Side-chain substitutions in a minibinder against a MoaD/ThiS family protein

The target was a MoaD/ThiS family protein from Pseudomonadota.

Target sequence: MSHIVIRIPTPLRGHTAGADEVPVEARSVGEALARLGELHPGILERVLDGDGQPRQFVNIFLGSGNVRALDGMNTPVRDGDVLAIIPAVAGGGHESGGCKTESPSGTDYRA

Starting binder sequence: GPPLKPLTKAEDKEMAKSGNRILKKEYKKWKKNGKKISKKELAKILKRKLRKENKKYPPEYADDGGDMMAEAFYMQYVAQQ

Predicted complex (target, then binder):
Amino acid sequence: MSHIVIRIPTPLRGHTAGADEVPVEARSVGEALARLGELHPGILERVLDGDGQPRQFVNIFLGSGNVRALDGMNTPVRDGDVLAIIPAVAGGGHESGGCKTESPSGTDYRA
Amino acid sequence: GPPLKPLTKAEDKEMAKSGNRILKKEYKKWKKNGKKISKKELAKILKRKLRKENKKYPPEYADDGGDMMAEAFYMQYVAQQ
């Protein structure tokens, strides 16, 4: 189990009682999202489709890496990782200029 | 209220296509009209139009009222200027 933080985008904060970050313990991205859904019922249905994959207007980043370019929901997480749920233009893998000056590499990305 | 149902992959893709068409149309109109309204006002218009479009889906489905799509558009196409 790793202690990580899930960053919640502004449009979804109504589901987290206003919290912009949710700490969870998990081994993978999929487990982290499952823990988020246990803590805040209703949020996963706005993040994931019926196949358990990110919706078209949602990207999920582990540090600077989009999980779609990693192992998807099976991507392992480590202590101190930040998992960011980011609004994205549909069908776009374009992340250029999408990083809001948060550290794009995160601190130490060790996939 | 009852638990919302997730959209199927196909439904999510269709919602995204129709939302993207609305976003592009409104952005072009905003530019053609000389950007007379603020970016915040454009975002409010987009949110309203996307919510209206999403009413095609039964209310038990987990739509975000268009808020994620409007935020994504604002971040990528409007705030980038």

Every structure and binding outcome described here was predicted by computation, and none was measured.

1. The first candidate combined Tyr61Asp, Gly65Ala and Gln76Glu in the binder's third helix and was predicted to be beneficial. Tyr61 and Gly65 had lacked steady partners, whereas Asp61 formed a salt bridge with target Arg46 and Ala65 rested against target Phe57. Glu76 only grazed target Val89, against which the glutamine had packed. As the pose shifted, target Phe57 left binder Ala16 and Leu23 and met binder Met68. The charge pair and the helix-favoring methyl group were plausible contributors, though neither was isolated. All three substitutions entered the baseline.

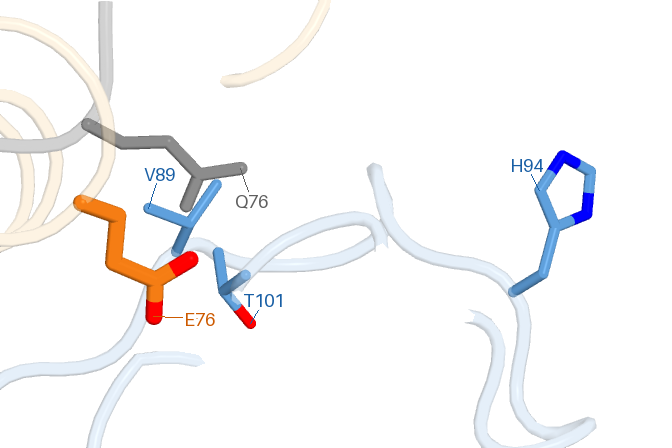
Gln76Glu near target Val89, His94 and Thr101, with the old side chain gray, the new one orange and target residues blue. These views use one predicted model apiece and draw its polar contacts as dashes; a bond that most other predictions lack is treated as absent in the text.

2. Ala16Gly, Asp61Glu and Glu71Ser together were predicted to be deleterious. In the binder's first helix, Gly16 lost the alanine's contact with target Gln56 and barely reached target Phe57. The longer Glu61 bridged to both Arg46 and Arg55 of the target, while Ser71 stayed against target Pro11 and Pro87. Two smaller residues less suited to a helix may have outweighed the extra salt bridge. The baseline was retained.

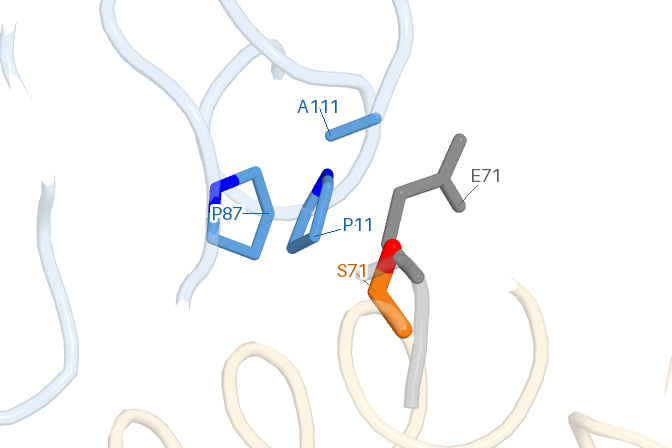
Glu71Ser with target Pro11, Pro87 and Ala111.

3. Lys13Gln, in the first helix, was predicted to be neutral and was not adopted. Both side chains lay against target Gln56, suggesting that this contact did not need a positive charge. The pose moved and binder Met69 parted from target Phe57, at no evident net cost.

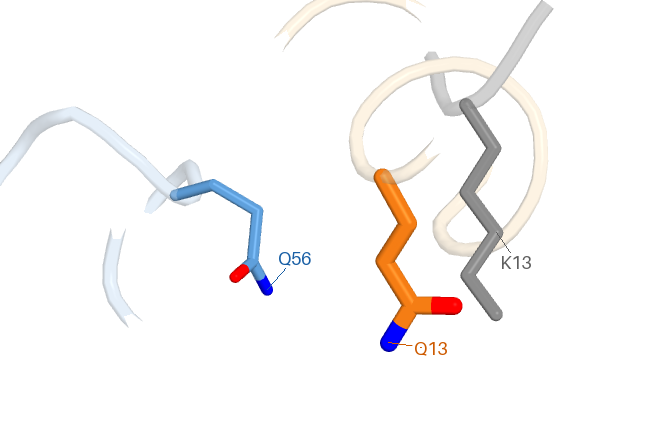
Lys13Gln beside target Gln56.

4. For Lys9His, Glu60His and Tyr77Phe, the predicted effect was neutral. Lys9 in the first helix had only skirted a target loop, but His9 hydrogen-bonded to its Asp49, made a backbone hydrogen bond with its Asp51 and touched its Gln53. Binder position 60 remained at the margin of target Arg46. Phe77 gave up the tyrosine's contact with target Val89, and binder Leu4 and Pro6 left target Arg46 and Glu45. Gains and losses may have cancelled, and the baseline stood.

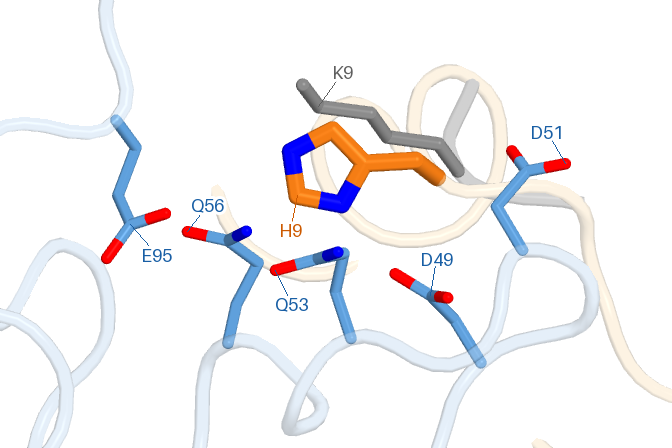
Lys9His among target Asp49, Asp51, Gln53, Gln56 and Glu95.

5. The candidate bearing Leu4Phe, Asn20Glu and Gln76Asp was predicted to be neutral. In the binder's opening loop, Phe4 traded the leucine's packing against target Arg46 for a glancing contact with target Glu45. Binder position 20 stayed peripheral, near target Ala90, and the shorter Asp76 had no steady partner. In the altered pose, binder Pro6 left target Glu45 while binder Asp64 gained a salt bridge to target Arg55, perhaps in compensation. Nothing was carried forward.

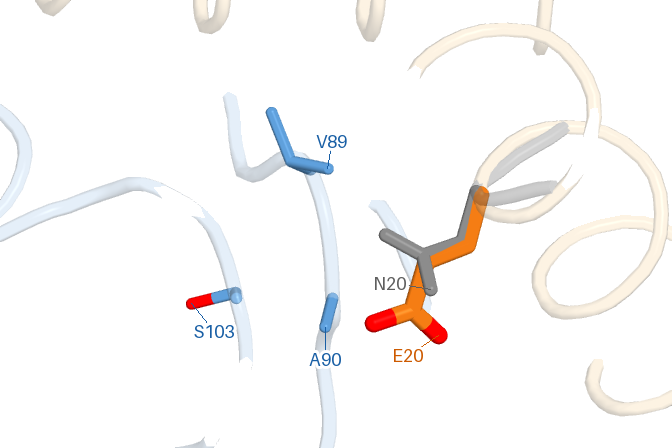
Asn20Glu near target Val89, Ala90 and Ser103, with the old binder superimposed on the new pose.

6. On its own, Asp64Gln in the third helix was predicted to be neutral, leaving the baseline unchanged. The aspartate had packed against target Arg46 and formed a salt bridge with it. Glutamine kept the packing, lost the charge pair and reached target Leu12, so added nonpolar contact may have replaced the electrostatic contribution.

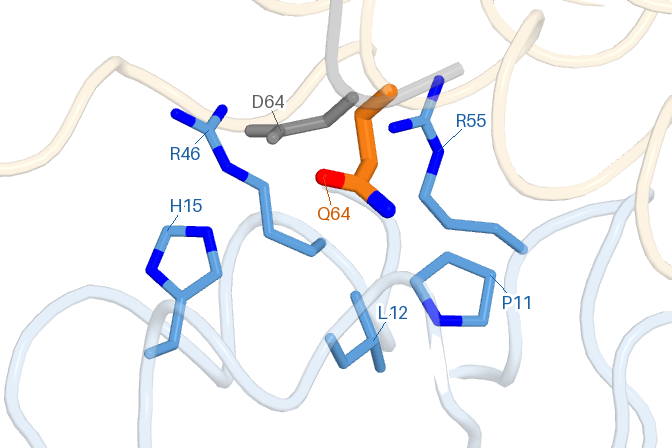
Asp64Gln with target Pro11, Leu12, His15, Arg46 and Arg55.

7. Leu4Ser, Asp12Gln and Ala72Met were jointly predicted to be strongly deleterious and were discarded. The binder could no longer be placed reliably, so only the former contacts offered clues. Leu4 had leaned on target Arg46. Asp12, in the first helix, had formed a salt bridge with target Arg55 and a hydrogen bond to the backbone of target Gln56. Ala72 had fitted against target Pro87, Ala88 and Val89. Removing the charge or crowding the alanine's site could each have been responsible.

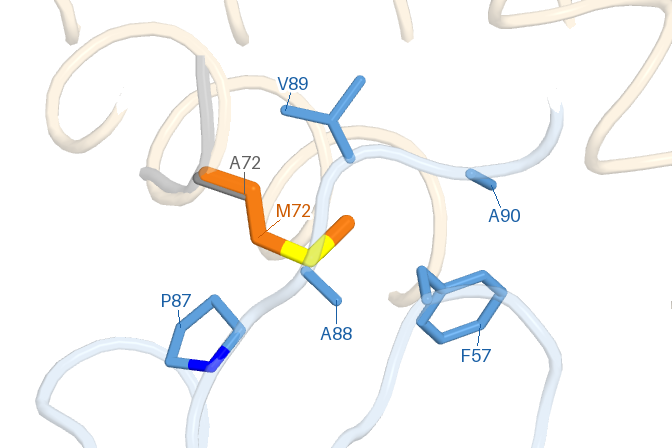
Ala72Met, overlaid on the earlier pose, with target Phe57, Pro87, Ala88, Val89 and Ala90.

8. The single substitution Asp67Thr was predicted to be deleterious and was not kept. Threonine packed against target Pro11, which the aspartate had scarcely reached, so the contacts did not explain the result. One possibility was that a side chain branched at its beta carbon suited the third helix poorly.

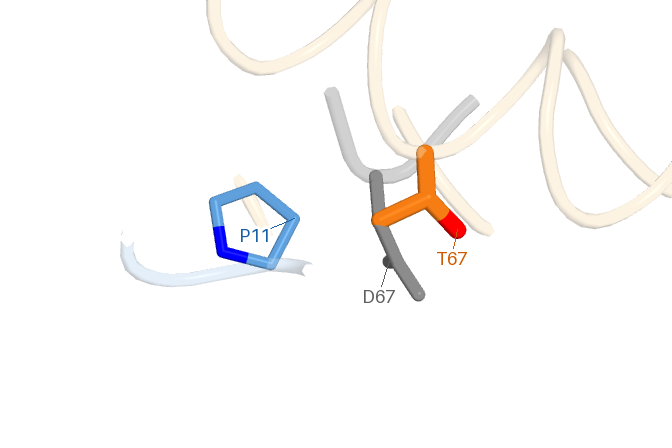
Asp67Thr next to target Pro11.

9. Combining Asp12Glu, Glu71Leu and Tyr77Ile had a strongly deleterious predicted effect, and no dependable binding pose emerged. In the baseline, which was retained, Glu71 lay against target Pro11 and Pro87, and Tyr77 against target Val89. Glu12 preserved the aspartate's charge, but its extra methylene may have spoiled the fit to target Arg55 and the Gln56 backbone, close to the like-charged target Asp49. The other two substitutions could also have contributed.

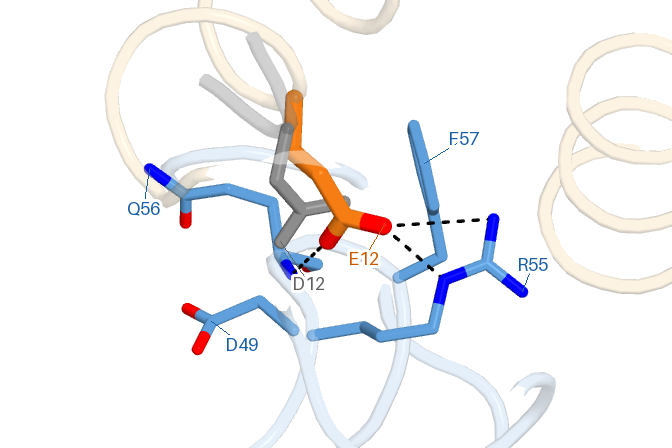
Asp12Glu with target Asp49, Arg55, Gln56 and Phe57.

10. Glu71Lys, Phe73Ser and Glu76Leu, all in the third helix, were predicted to be highly deleterious and were rejected. The binder's position on the target became uncertain. Lys71 reversed a charge beside target Pro11 and Pro87, and Leu76 removed another near target Val89. Phe73 had hardly touched that valine, so any harm from losing its ring may have arisen within the binder's own fold.

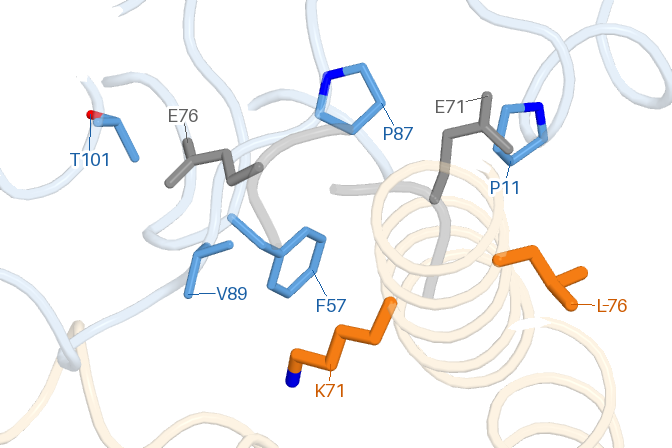
Glu71Lys and Glu76Leu, placed on the earlier pose, with target Pro11, Phe57, Pro87, Val89 and Thr101.

11. Ala70Leu alone was predicted to be strongly beneficial and gave a new baseline. Neither alanine nor leucine at this third-helix position made steady contact with the target, yet binder Asp64 gained a hydrogen bond and packing with target His15. The effect therefore appeared indirect. The larger hydrophobic side chain may have improved the binder's internal packing and steadied the helix that faced the target.

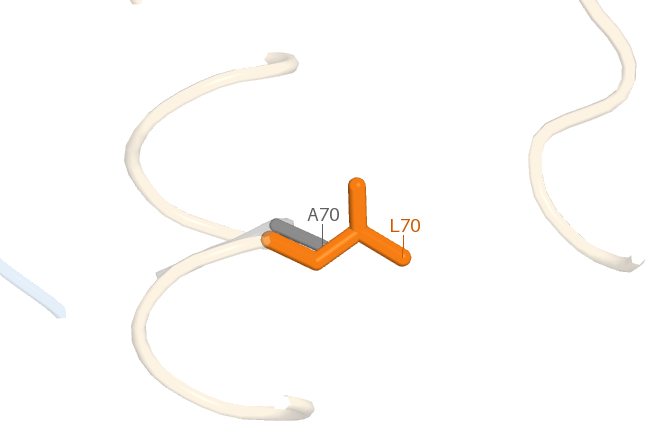
Ala70Leu, with no target residue near enough to be drawn.

12. The set Ile37Lys, Asn54Leu and Glu71Met was predicted to be beneficial, and all three joined the baseline. Binder positions 37, in a loop, and 54, in the second helix, had no steady target partner before or after. Met71 maintained contact with target Pro11 and Pro87 and added target Tyr109, a group of rings well matched to a flexible nonpolar chain. Binder Glu60 gained a backbone hydrogen bond with target Arg46, and binder Asp64 moved its packing from target His15 to Leu12. Methionine offered the most direct explanation, but its share was not separated from that of the other substitutions.

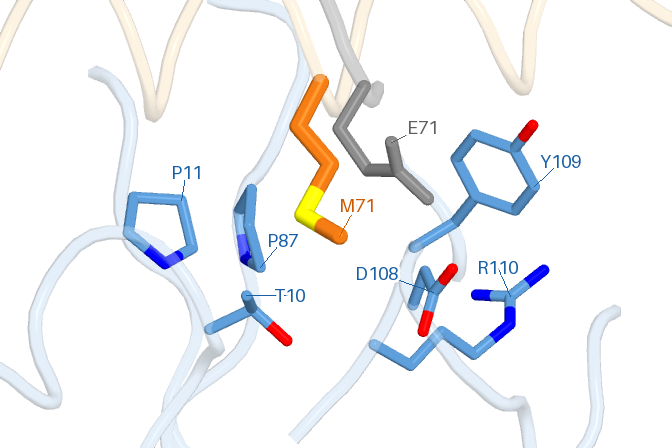
Glu71Met with target Thr10, Pro11, Pro87, Asp108, Tyr109 and Arg110, the old binder superimposed on the new pose.

13. With Ala16Phe, Asp61Tyr and Glu76Gln, the candidate was predicted to be strongly deleterious, and the baseline held. Phe16 spread beyond target Gln56 to Phe57, Ala88, Val89 and Ala90. Binder Asp61, by now paired with target Arg55, gave way to a tyrosine that only brushed that arginine and target Glu45. Both residues at binder position 76 packed against target Val89. The lost salt bridge was a likely cause, although the bulky phenylalanine may have imposed its own cost.

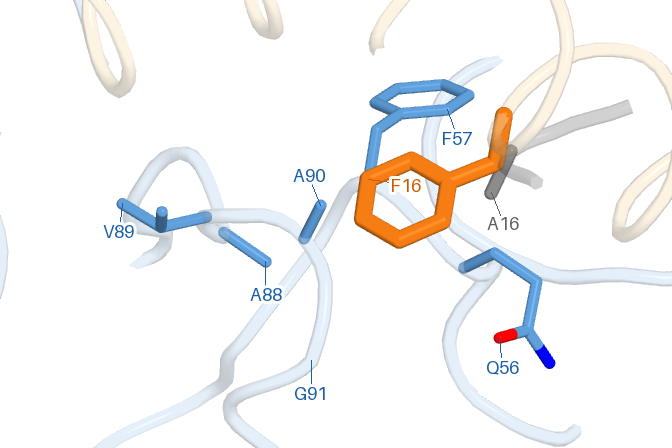
Ala16Phe with target Gln56, Phe57, Ala88, Val89, Ala90 and Gly91.

14. Asp67Glu, Met71Phe and Glu76Arg were predicted to be neutral as a group and were not retained. Despite a shift in pose, Glu67 kept the contact that aspartate now made with target Pro11. Phe71 covered target Pro11 and Pro87 but missed Tyr109, and Arg76 still lay against target Val89. Tolerance of this charge reversal suggested that binder position 76 did not strictly require an acid.

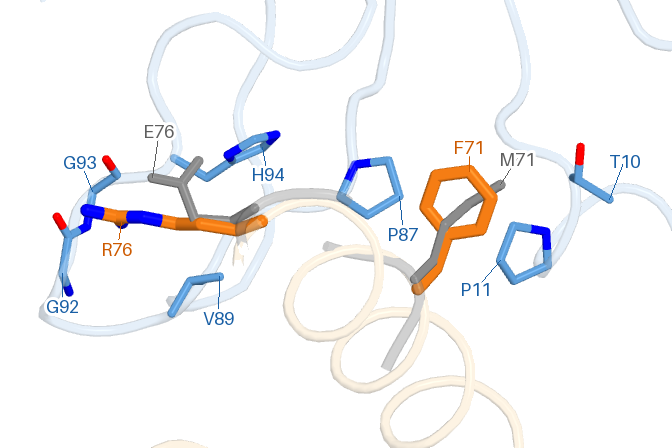
Met71Phe and Glu76Arg with target Thr10, Pro11, Pro87, Val89, Gly92, Gly93 and His94.

15. For Asp12Leu, Asp61Asn and Ala65Gly, the predicted effect was severely deleterious, and none was kept. No trustworthy pose was obtained. Both aspartates had formed salt bridges with target Arg55, which neither replacement could do, and glycine lacked the methyl group that had met target Phe57. These losses may have compounded one another.

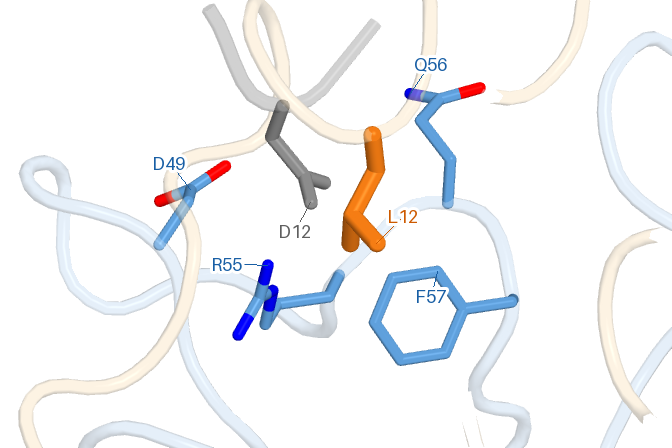
Asp12Leu, overlaid on the earlier pose, with target Asp49, Arg55, Gln56 and Phe57.

16. Asp61Tyr, Met71Glu and Glu76Gln restored three starting residues, a change predicted to be strongly deleterious. Tyr61 again forfeited the salt bridge to target Arg55, and Glu71 held target Pro11 and Pro87 but lost Tyr109. Gln76 stayed on target Val89, while binder Pro6 left target Glu45. The parallel with candidate 13 pointed toward binder position 61, although both candidates also carried Glu76Gln. The baseline was unchanged.

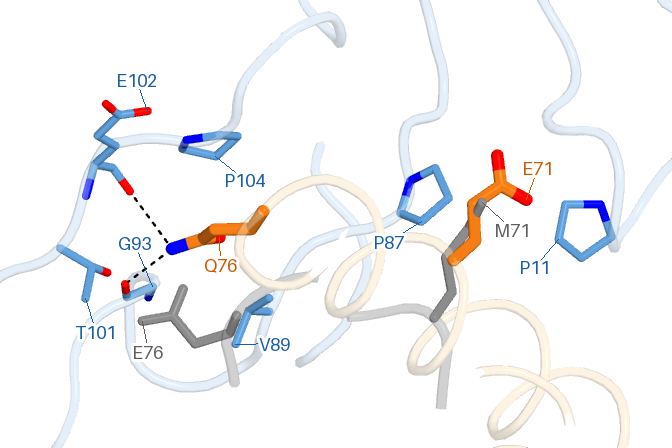
Met71Glu and Glu76Gln with target Pro11, Pro87, Val89, Gly93, Thr101, Glu102 and Pro104.

The best design was candidate 12, which carried Ile37Lys, Asn54Leu, Tyr61Asp, Gly65Ala, Ala70Leu, Glu71Met and Gln76Glu. It was predicted to be far better than the starting binder, and its interface was modelled with confidence.

Final binder sequence: GPPLKPLTKAEDKEMAKSGNRILKKEYKKWKKNGKKKSKKELAKILKRKLRKELKKYPPEDADDAGDMMLMAFYMEYVAQQ

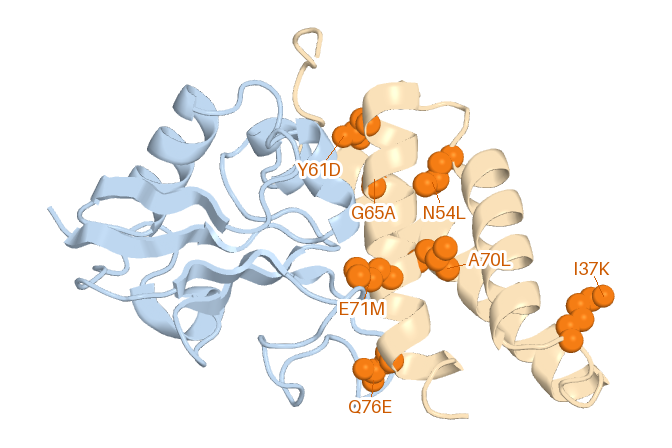
The final complex, with the target pale blue, the binder pale orange and side chains that differ from the start as orange spheres.

Overall, the predictions favored short acidic side chains facing the target's arginines. Binder Asp12 and Asp61 paired with target Arg55, and binder Asp64 with target Arg46, although glutamine was tolerated at position 64. Every candidate that replaced Asp12 or Asp61, even with glutamate, was predicted to be deleterious, but each also carried other substitutions. A backbone hydrogen bond between binder Leu7 and target Gly50 extended this polar region.

Against the target's nonpolar surface around Pro11, Phe57, Pro87, Val89 and Tyr109, the favored binder presented small alanines at positions 65 and 72, flexible methionines at 68, 69, 71 and 75, and tyrosine at 77. Leucine at binder position 70 gave the only predicted gain traceable to a single substitution, without any steady target contact. The predictions argued against threonine at binder position 67 and, less conclusively, against glycine at 16 or 65, lysine at 71, bulk at 72 and loss of the ring at 73. Added contacts alone were an unreliable guide to predicted binding.